The target, a bacterial RHS repeat domain-containing protein, offers a broad surface built mostly of β-strands, where aliphatic and aromatic side chains lie among glutamines and charged groups. A helical binder has to cover the greasy patches while making up for the water it strips from their polar neighbours.

Target sequence: QYDELNRLTQLSDGQNTLSFSYDKVGRLTEQRQWQMNDSGFANSQVISYQYDKNGNRTKLTLPNKDEIRYLYYGSGYLSAIKYNDSLITEISRDKLHQEISRSQGALTSQFKHDALGRLTQQLATLESASKSATTNEHIVRRNYQYDRVGNLTEIEDLRT

Starting design, a 68-residue minibinder with three helices: MVNMLKLYNKVQKIKSSKEKEEFAEELLDMRVDYDEIAKVKAGGDKKLKKESQDSVPDLIVLIYIVLN

In silico complex, binder last:
């Protein structure tokens, strides 16, 4: 049922209905969910997407109607995200356009890559203002290893 | 492909700071998985590569939402 996964437009189980809309090149533009409640009234939630001429996803509209805007440079390297009109995410990249750091308010992530561009380390630090004994605790600290073919063979969680 | 509606609704139900940090860690792991698919595992499958690339920004948005 390969084609159903690519062109799936609606699913229903009698209480939930999912619908999907696509543009002419097959990119998802809308996902909608209907749920019938005990009173017989349906609740509906929708997300929608917009794209630029290069196929980059530029806008996401959330079920509460808030808008996410994705900002890119070059041919499609994500550099920033806005929630409505507020900048919420900034991404730094190396000269090969690989992500090396990302800030998302109190969360800061750092990434290292090998010479083949494969991810070898992820660090994530959450700056909690609460009762934390130290401000430099990592919520994620992982190393990644690969075989000669390029398959991920090990994830080492260095935090625990 | 990430199901943005499902994850968004899950994020809206999380209340405790511990659960928020745990789900943010889960989302960070999912983002790494999709980045690997886009760079390596998709091979010449341009549709799978594109879907994986599109999922990464959505996961980044969800991480912000769960922590704020």
């Amino acid at each position: 049922q390969y084609d159903e996964l690519n062109r799936l437009t609606q699913l229903s189980d009698g209480q939930n209905t999912l619908s999907f809309s696509y543009d002419k090149v097959g990119r998802l533009t809308e996902q909608r969910q209907w749920q019938m409640n005990d009173s017989g009234f349906a609740n509906s939630q929708v997300i929608s997407y917009q794209y630029d001429k290069n196929g980059n996803r530029t806008k996401l509209t959330l079920p509460n109607k808030d808008e996410i805007r994705y900002l890119y440079y070059g041919s499609g390297y994500l550099s920033a995200i806005k929630y409505n009109d507020s900048l919420i995410t900034e991404i730094s990249r190396d000269k090969l356009h690989q992500e090396i750091s990302r800030s998302q308010g109190a969360l800061t992530s750092q990434f290292k890559h090998d010479a083949l561009g494969r991810l070898t380390q992820q660090l994530a630090t959450l700056e909690s203002a609460s009762k934390s004994a130290t401000t430099n605790e990592h919520i994620v600290r992982r190393n990644y290893q690969y075989d000669r073919v390029g398959n991920l063979t090990e994830i080492e969680d260095l935090r625990t | 492909m990430v199901n943005m509606l499902k994850l968004y609704n899950k994020v809206q139900k999380i209340k405790s700071s511990k659960e928020k940090e745990e789900f943010a860690e889960e989302l960070l792991d999912m983002r790494v998985d999709y980045d690997e698919i886009a760079k390596v595992k998709a091979g010449g499958d341009k549709k799978l590569k594109k879907e994986s690339q599109d999922s990464v920004p959505d996961l980044i948005v969800l991480i912000y939402i769960v922590l704020n």

All structures and binding outcomes here come from a model, and none has been measured.

## Round 1: Asp54 to asparagine

In binder helix 3, Asp54 rests against target Arg57 and hydrogen-bonds to it through the backbone. What does removing the charge with p.Asp54Asn do?

Predicted affinity hardly moves, and the starting sequence remains the working design. Asn54 keeps both contacts, which suggests that they do not require a negative charge.

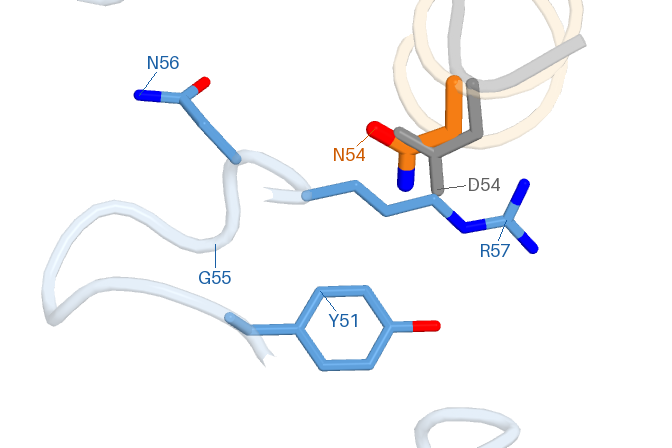
p.Asp54Asn near target Tyr51, Gly55, Asn56 and Arg57, with the old side chain gray, the new one orange and target residues blue. Throughout, dashed lines are the polar contacts of just the one model drawn; the text counts only contacts that most of the models share.

## Round 2: Positions 54 and 63

Further along helix 3 from Asp54 and its target partner Arg57, binder Ile63 only grazes target Gln104 and Leu107. How does p.Asp54Thr+p.Ile63Val fare?

It comes out behind in the prediction and is dropped. Val63 grazes the same residues, while Thr54 loses hold of the target. That loss is the likelier cause, although the two mutations are not tested separately.

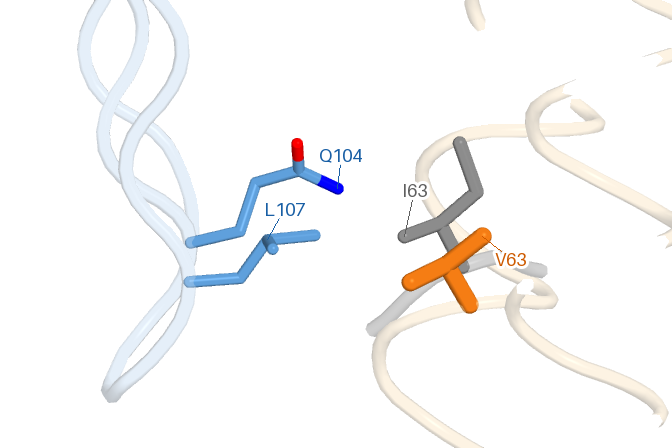
p.Ile63Val beside target Gln104 and Leu107.

## Round 3: Ile60 to arginine

Binder Ile60, in helix 3, lies against target Ile81 and Arg102, and its backbone hydrogen-bonds to Gln104. What follows from p.Ile60Arg?

Predicted affinity falls steeply, so Ile60 stays. The model cannot place the binder reliably, leaving no new contacts to inspect. Plausibly, a positive charge is costly between a hydrophobic side chain and another arginine.

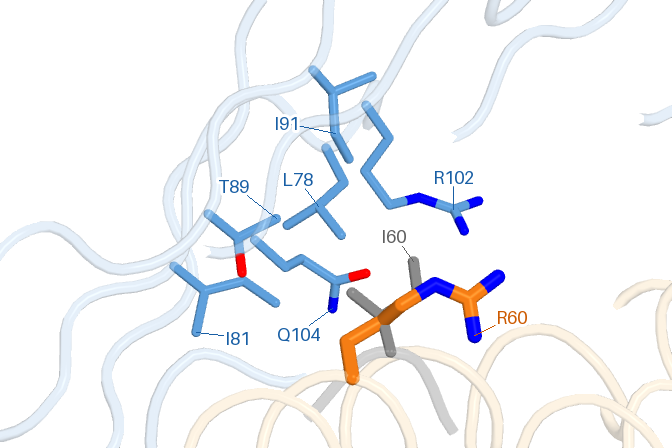
p.Ile60Arg with target Ile81, Arg102 and Gln104.

## Round 4: Asp54 to phenylalanine

What happens when p.Asp54Phe puts an aromatic ring where the binder meets target Arg57?

The variant is inferior by the score and is set aside. Rings can stack on arginine, but Phe54 finds no lasting partner, and the backbone hydrogen bond disappears. Its bulk may not suit this spot.

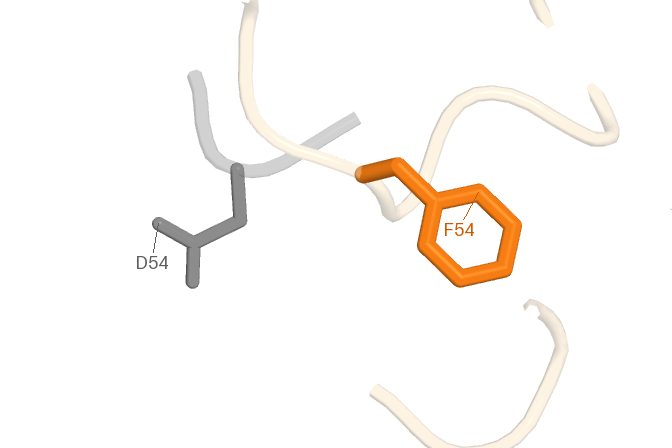
p.Asp54Phe, with the old binder laid onto the new pose and no target residue close enough to draw.

## Round 5: Asp54 to leucine

Leucine branches like aspartate but is nonpolar. How does p.Asp54Leu do opposite target Arg57?

It is predicted to impair binding and is not kept. Leu54 makes no stable contact, and the binder shifts on the target. Since asparagine is tolerated, polarity seems to matter as well as shape.

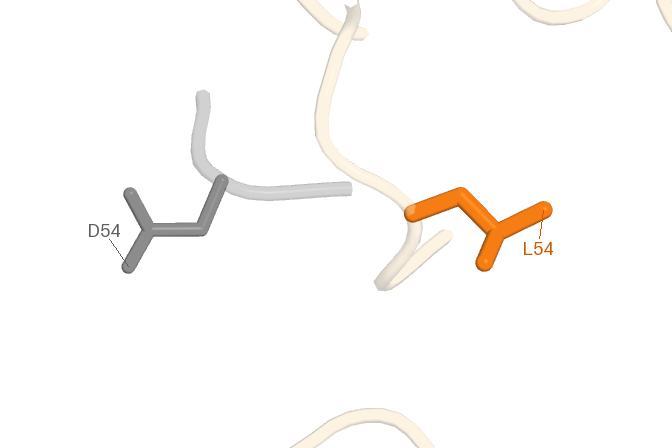
p.Asp54Leu, with the old binder superposed on the new pose and no target residue in drawing range.

## Round 6: Asp54 to proline

Binder Asp54 uses its backbone to hydrogen-bond to target Arg57. What comes of constraining that backbone with p.Asp54Pro?

Predicted affinity falls, and Asp54 is retained. Pro54 also lets go of the target. Threonine, phenylalanine, leucine and proline differ widely, so their shared loss of target Arg57 is the simplest explanation.

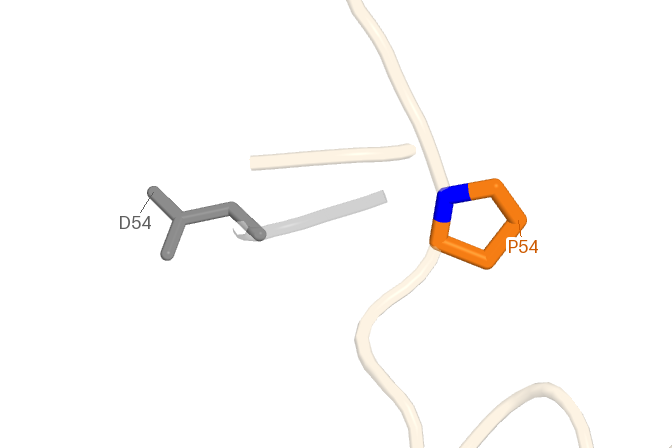
p.Asp54Pro, with the old binder overlaid on the new pose and no target residue near enough to show.

## Round 7: Positions 50 and 60

In helix 3, binder Lys50 hydrogen-bonds to the backbone of target Gly55, while binder Ile60 touches target Ile81, Arg102 and Gln104. What is the effect of p.Lys50Tyr+p.Ile60Tyr?

The pair comes out behind in the prediction and is discarded. Tyr60 keeps the old partners, reaches target Thr89 and hydrogen-bonds to Arg102, but Tyr50 has no lasting contact. The binder shifts, and its Glu21 and Glu25 lose contacts. Local gains may be paid for elsewhere, though neither mutation can be blamed alone.

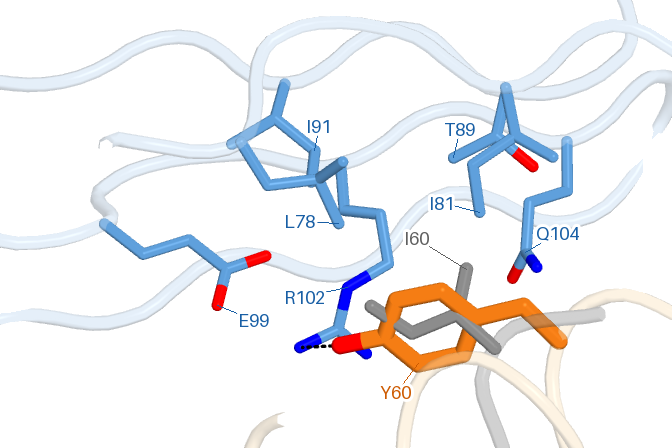
p.Ile60Tyr among target Ile81, Thr89, Arg102 and Gln104.

## Round 8: Positions 3 and 19

Binder Asn3, in the opening loop, hydrogen-bonds to target Gln31, whereas Glu19 in binder helix 2 has no regular target partner. How does p.Asn3Asp+p.Glu19Gly compare with the working design?

Predicted affinity rises sharply, and both mutations are carried forward. Asp3 only brushes target Gln31, and Gly19 stays off the interface. Elsewhere, binder Asn9, Leu28 and Arg31 pick up target Gln33, Ile139 and Gln104, respectively, while other contacts lapse. These changes do not explain so large a gain or show which mutation supplies it.

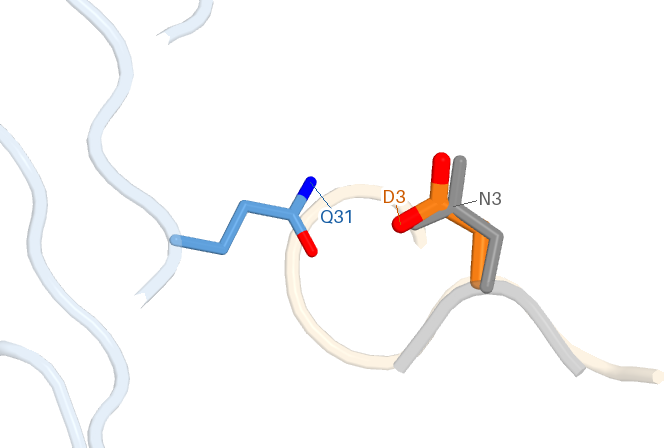
p.Asn3Asp next to target Gln31.

## Round 9: Arg31 to alanine

Binder Arg31, in helix 2, now hydrogen-bonds to target Gln104 and Ser109 and sits near target Arg102. What does trimming it with p.Arg31Ala do?

The mutation is predicted to improve binding and joins the working design. Ala31 makes no persistent contact, and binder Asp29 gains a salt bridge to target Arg159. Relief of repulsion from target Arg102 probably outweighs the lost hydrogen bonds.

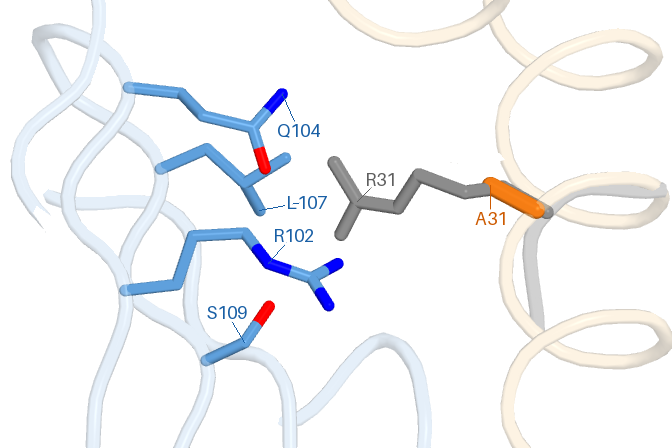
p.Arg31Ala with target Arg102, Gln104, Leu107 and Ser109.

## Round 10: Lys39 to tyrosine

Lys39, in binder helix 2, forms a salt bridge with target Glu99, leans on Phe111 and Leu119, and lies near Arg102. How does p.Lys39Tyr fare?

The two designs are about level by the score, so Lys39 stays. Tyr39 hydrogen-bonds to target Glu99 and still touches Leu119. Shedding a repulsion may roughly offset giving up a salt bridge and some packing.

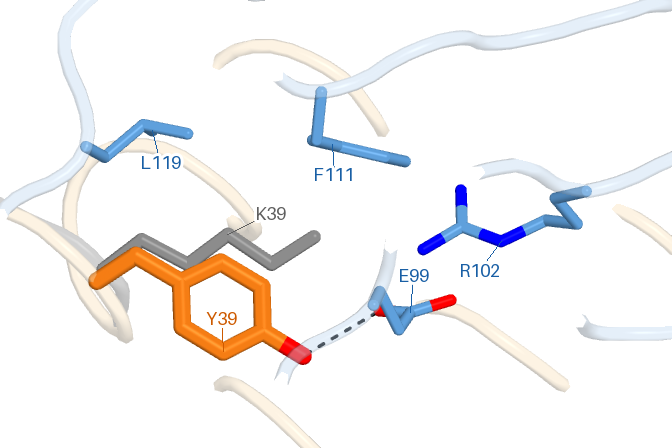
p.Lys39Tyr amid target Glu99, Arg102, Phe111 and Leu119.

## Round 11: Tyr64 to phenylalanine

Binder Tyr64, late in helix 3, sits against target Tyr83 and Ile88. Does removing its hydroxyl with p.Tyr64Phe matter?

Predicted affinity is essentially unchanged, and the working design keeps tyrosine. Phe64 meets the same residues, so the ring appears to do the work.

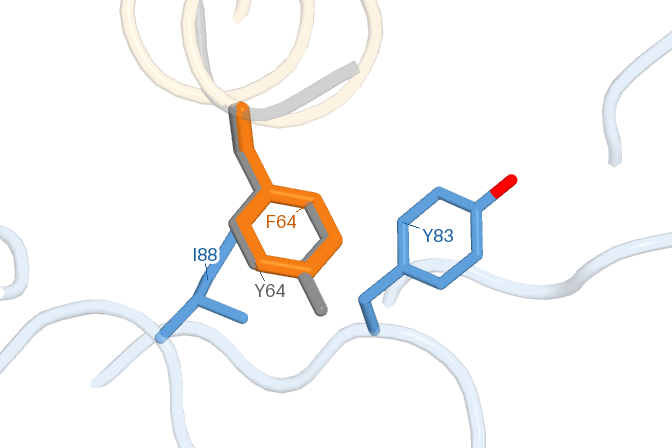
p.Tyr64Phe against target Tyr83 and Ile88.

## Round 12: Positions 32 and 36

In helix 2, binder Val32 contacts target Val140 and Arg142. Binder Glu36 forms a salt bridge with that arginine, and both touches and hydrogen-bonds to target Tyr144. What results from p.Val32Pro+p.Glu36Asp?

The variant comes out far behind in the prediction and is rejected. Neither new residue holds the target, the pose moves, and binder Asp33 and Asp35 lose their salt bridges. Proline may distort the helix and aspartate may be too short, but their shares cannot be separated.

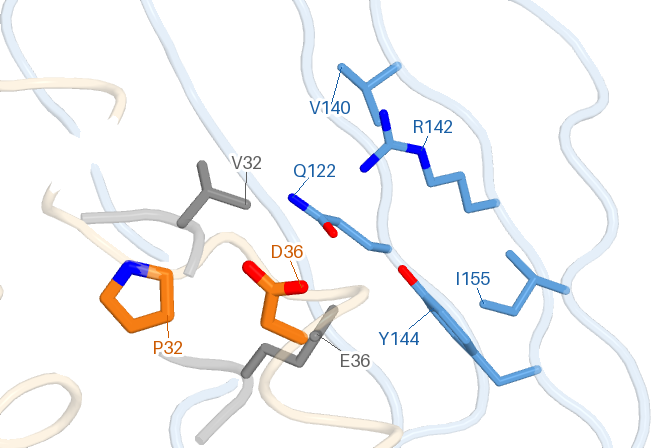
p.Val32Pro+p.Glu36Asp with target Val140, Arg142 and Tyr144.

## Round 13: Ile65 to leucine

Near the end of helix 3, binder Ile65 rests on target Tyr83. What does moving its branch point with p.Ile65Leu change?

Neither design leads in the prediction, and Ile65 remains. Leu65 rests on the same ring, suggesting that either aliphatic shape serves.

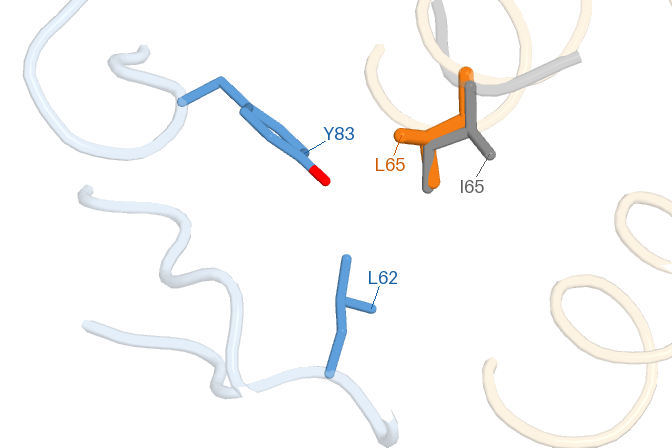
p.Ile65Leu near target Leu62 and Tyr83.

## Round 14: Tyr8 to leucine

Binder Tyr8, in helix 1, covers target Leu62 and Pro63. How does the smaller side chain of p.Tyr8Leu do?

Predicted affinity holds about steady, and the mutation is not adopted. Leu8 only skims target Ile47, Leu62 and Pro63, so close aromatic packing seems dispensable here.

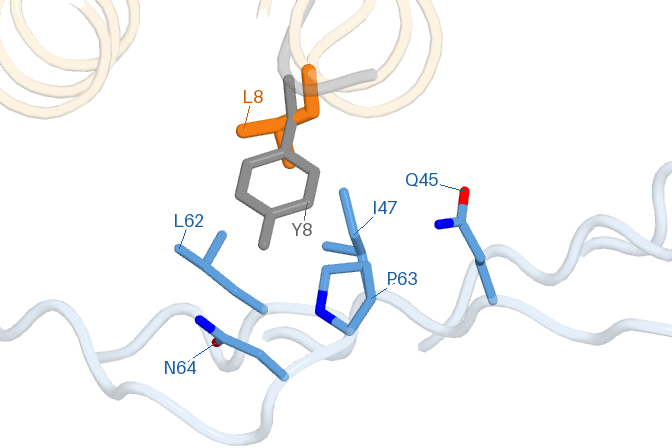
p.Tyr8Leu by target Ile47, Leu62 and Pro63.

## Round 15: Tyr8 to arginine

What if p.Tyr8Arg instead replaces the ring on target Leu62 and Pro63 with a charged group?

This variant is far inferior by the score, and Tyr8 stays. No reliable pose emerges. Because leucine is tolerated with little contact, the likely trouble is a charge against a nonpolar patch, more than the missing ring.

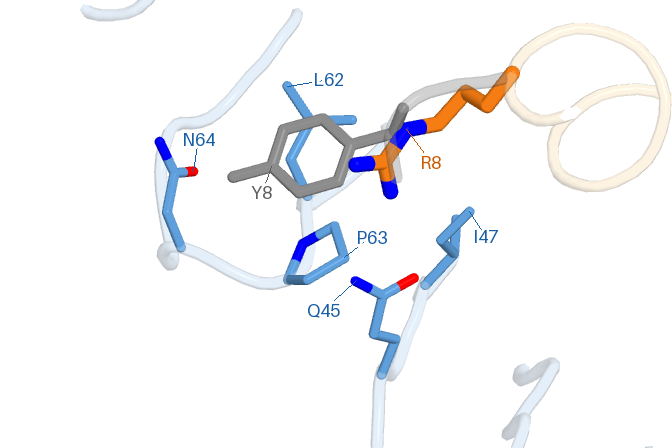
p.Tyr8Arg with target Ile47, Leu62 and Pro63.

## Round 16: Pro57 to glutamate

Binder Pro57, in helix 3, nestles against target Tyr70 and Leu78. What does p.Pro57Glu bring?

It comes out ahead in the prediction and enters the working design. Binder Glu57 keeps both contacts and adds a salt bridge to target Arg57. Its methylene groups probably stand in for the proline ring while its carboxylate reaches the charge. Removing proline may also steady the helix.

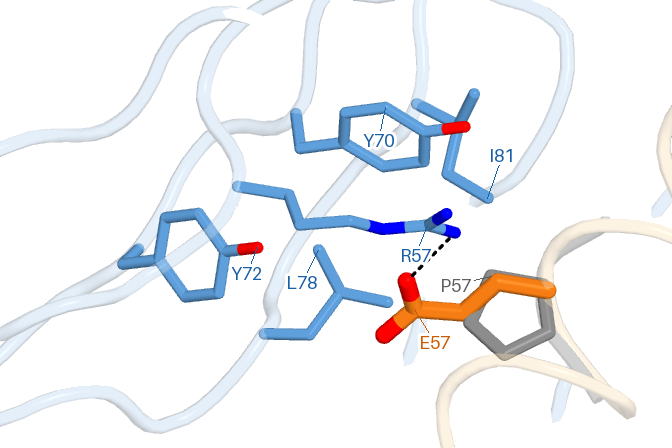
p.Pro57Glu with target Arg57, Tyr70 and Leu78.

## Round 17: Glu25 to aspartate

Binder Glu25, in helix 2, now lies against target His138. What comes of shortening it with p.Glu25Asp?

Predicted binding stays much the same, so Glu25 is kept. Asp25 still reaches the histidine, which suggests that either length will do.

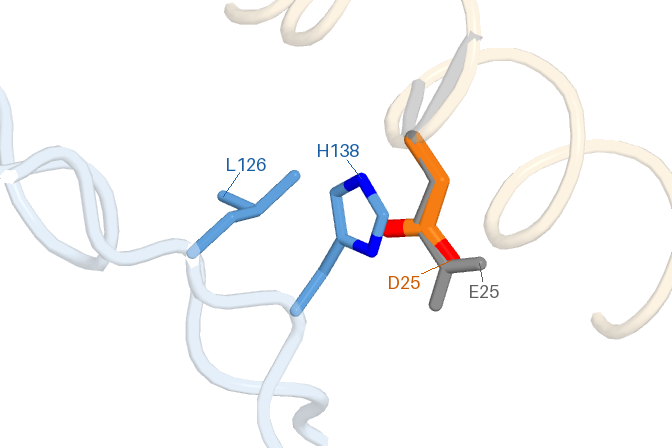
p.Glu25Asp near target Leu126 and His138.

## What the predictions favor

The best design overall carries p.Asn3Asp+p.Glu19Gly+p.Arg31Ala+p.Pro57Glu. It comes out far ahead of the start in the prediction, with a confidently modelled interface.

Final sequence: MVDMLKLYNKVQKIKSSKGKEEFAEELLDMAVDYDEIAKVKAGGDKKLKKESQDSVEDLIVLIYIVLN

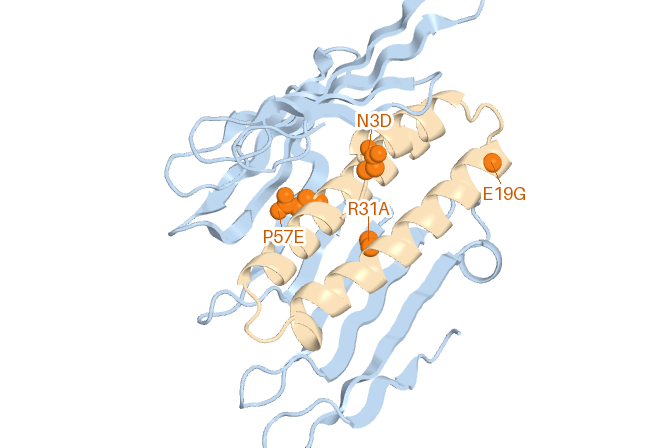
The final complex, with the target pale blue, the binder pale orange and side chains that differ from the start as orange spheres.

At the binder's N-terminal end, the predictions favor Asp3 and Gly19 as a pair, for reasons that remain unclear. Binder Met4 and Leu5, both untested, cover the region around target Ile47. Binder position 8 accepts tyrosine or leucine, while arginine is strongly disfavored.

Along helix 2, the favored arrangement sets binder Val32 on target Val140, binder Asp33 and Glu36 against target Arg142, and binder Asp35 against target Arg102. Alanine is preferred to arginine at binder position 31, whereas 25 takes either acid and 39 takes lysine or tyrosine. Proline at 32 together with aspartate at 36 is a combination to avoid.

In binder helix 3, the predictions favor aspartate or asparagine at 54 and glutamate at 57, both engaging target Arg57. Nonpolar replacements at 54 fare poorly. Binder position 64 is served by tyrosine or phenylalanine, and 65 by isoleucine or leucine. At 60, isoleucine is the best of those tried and arginine is to be avoided. Overall, the modelled target prefers uncharged side chains on its greasy patches, acids that can reach its arginines, and no binder arginine crowding its Arg102.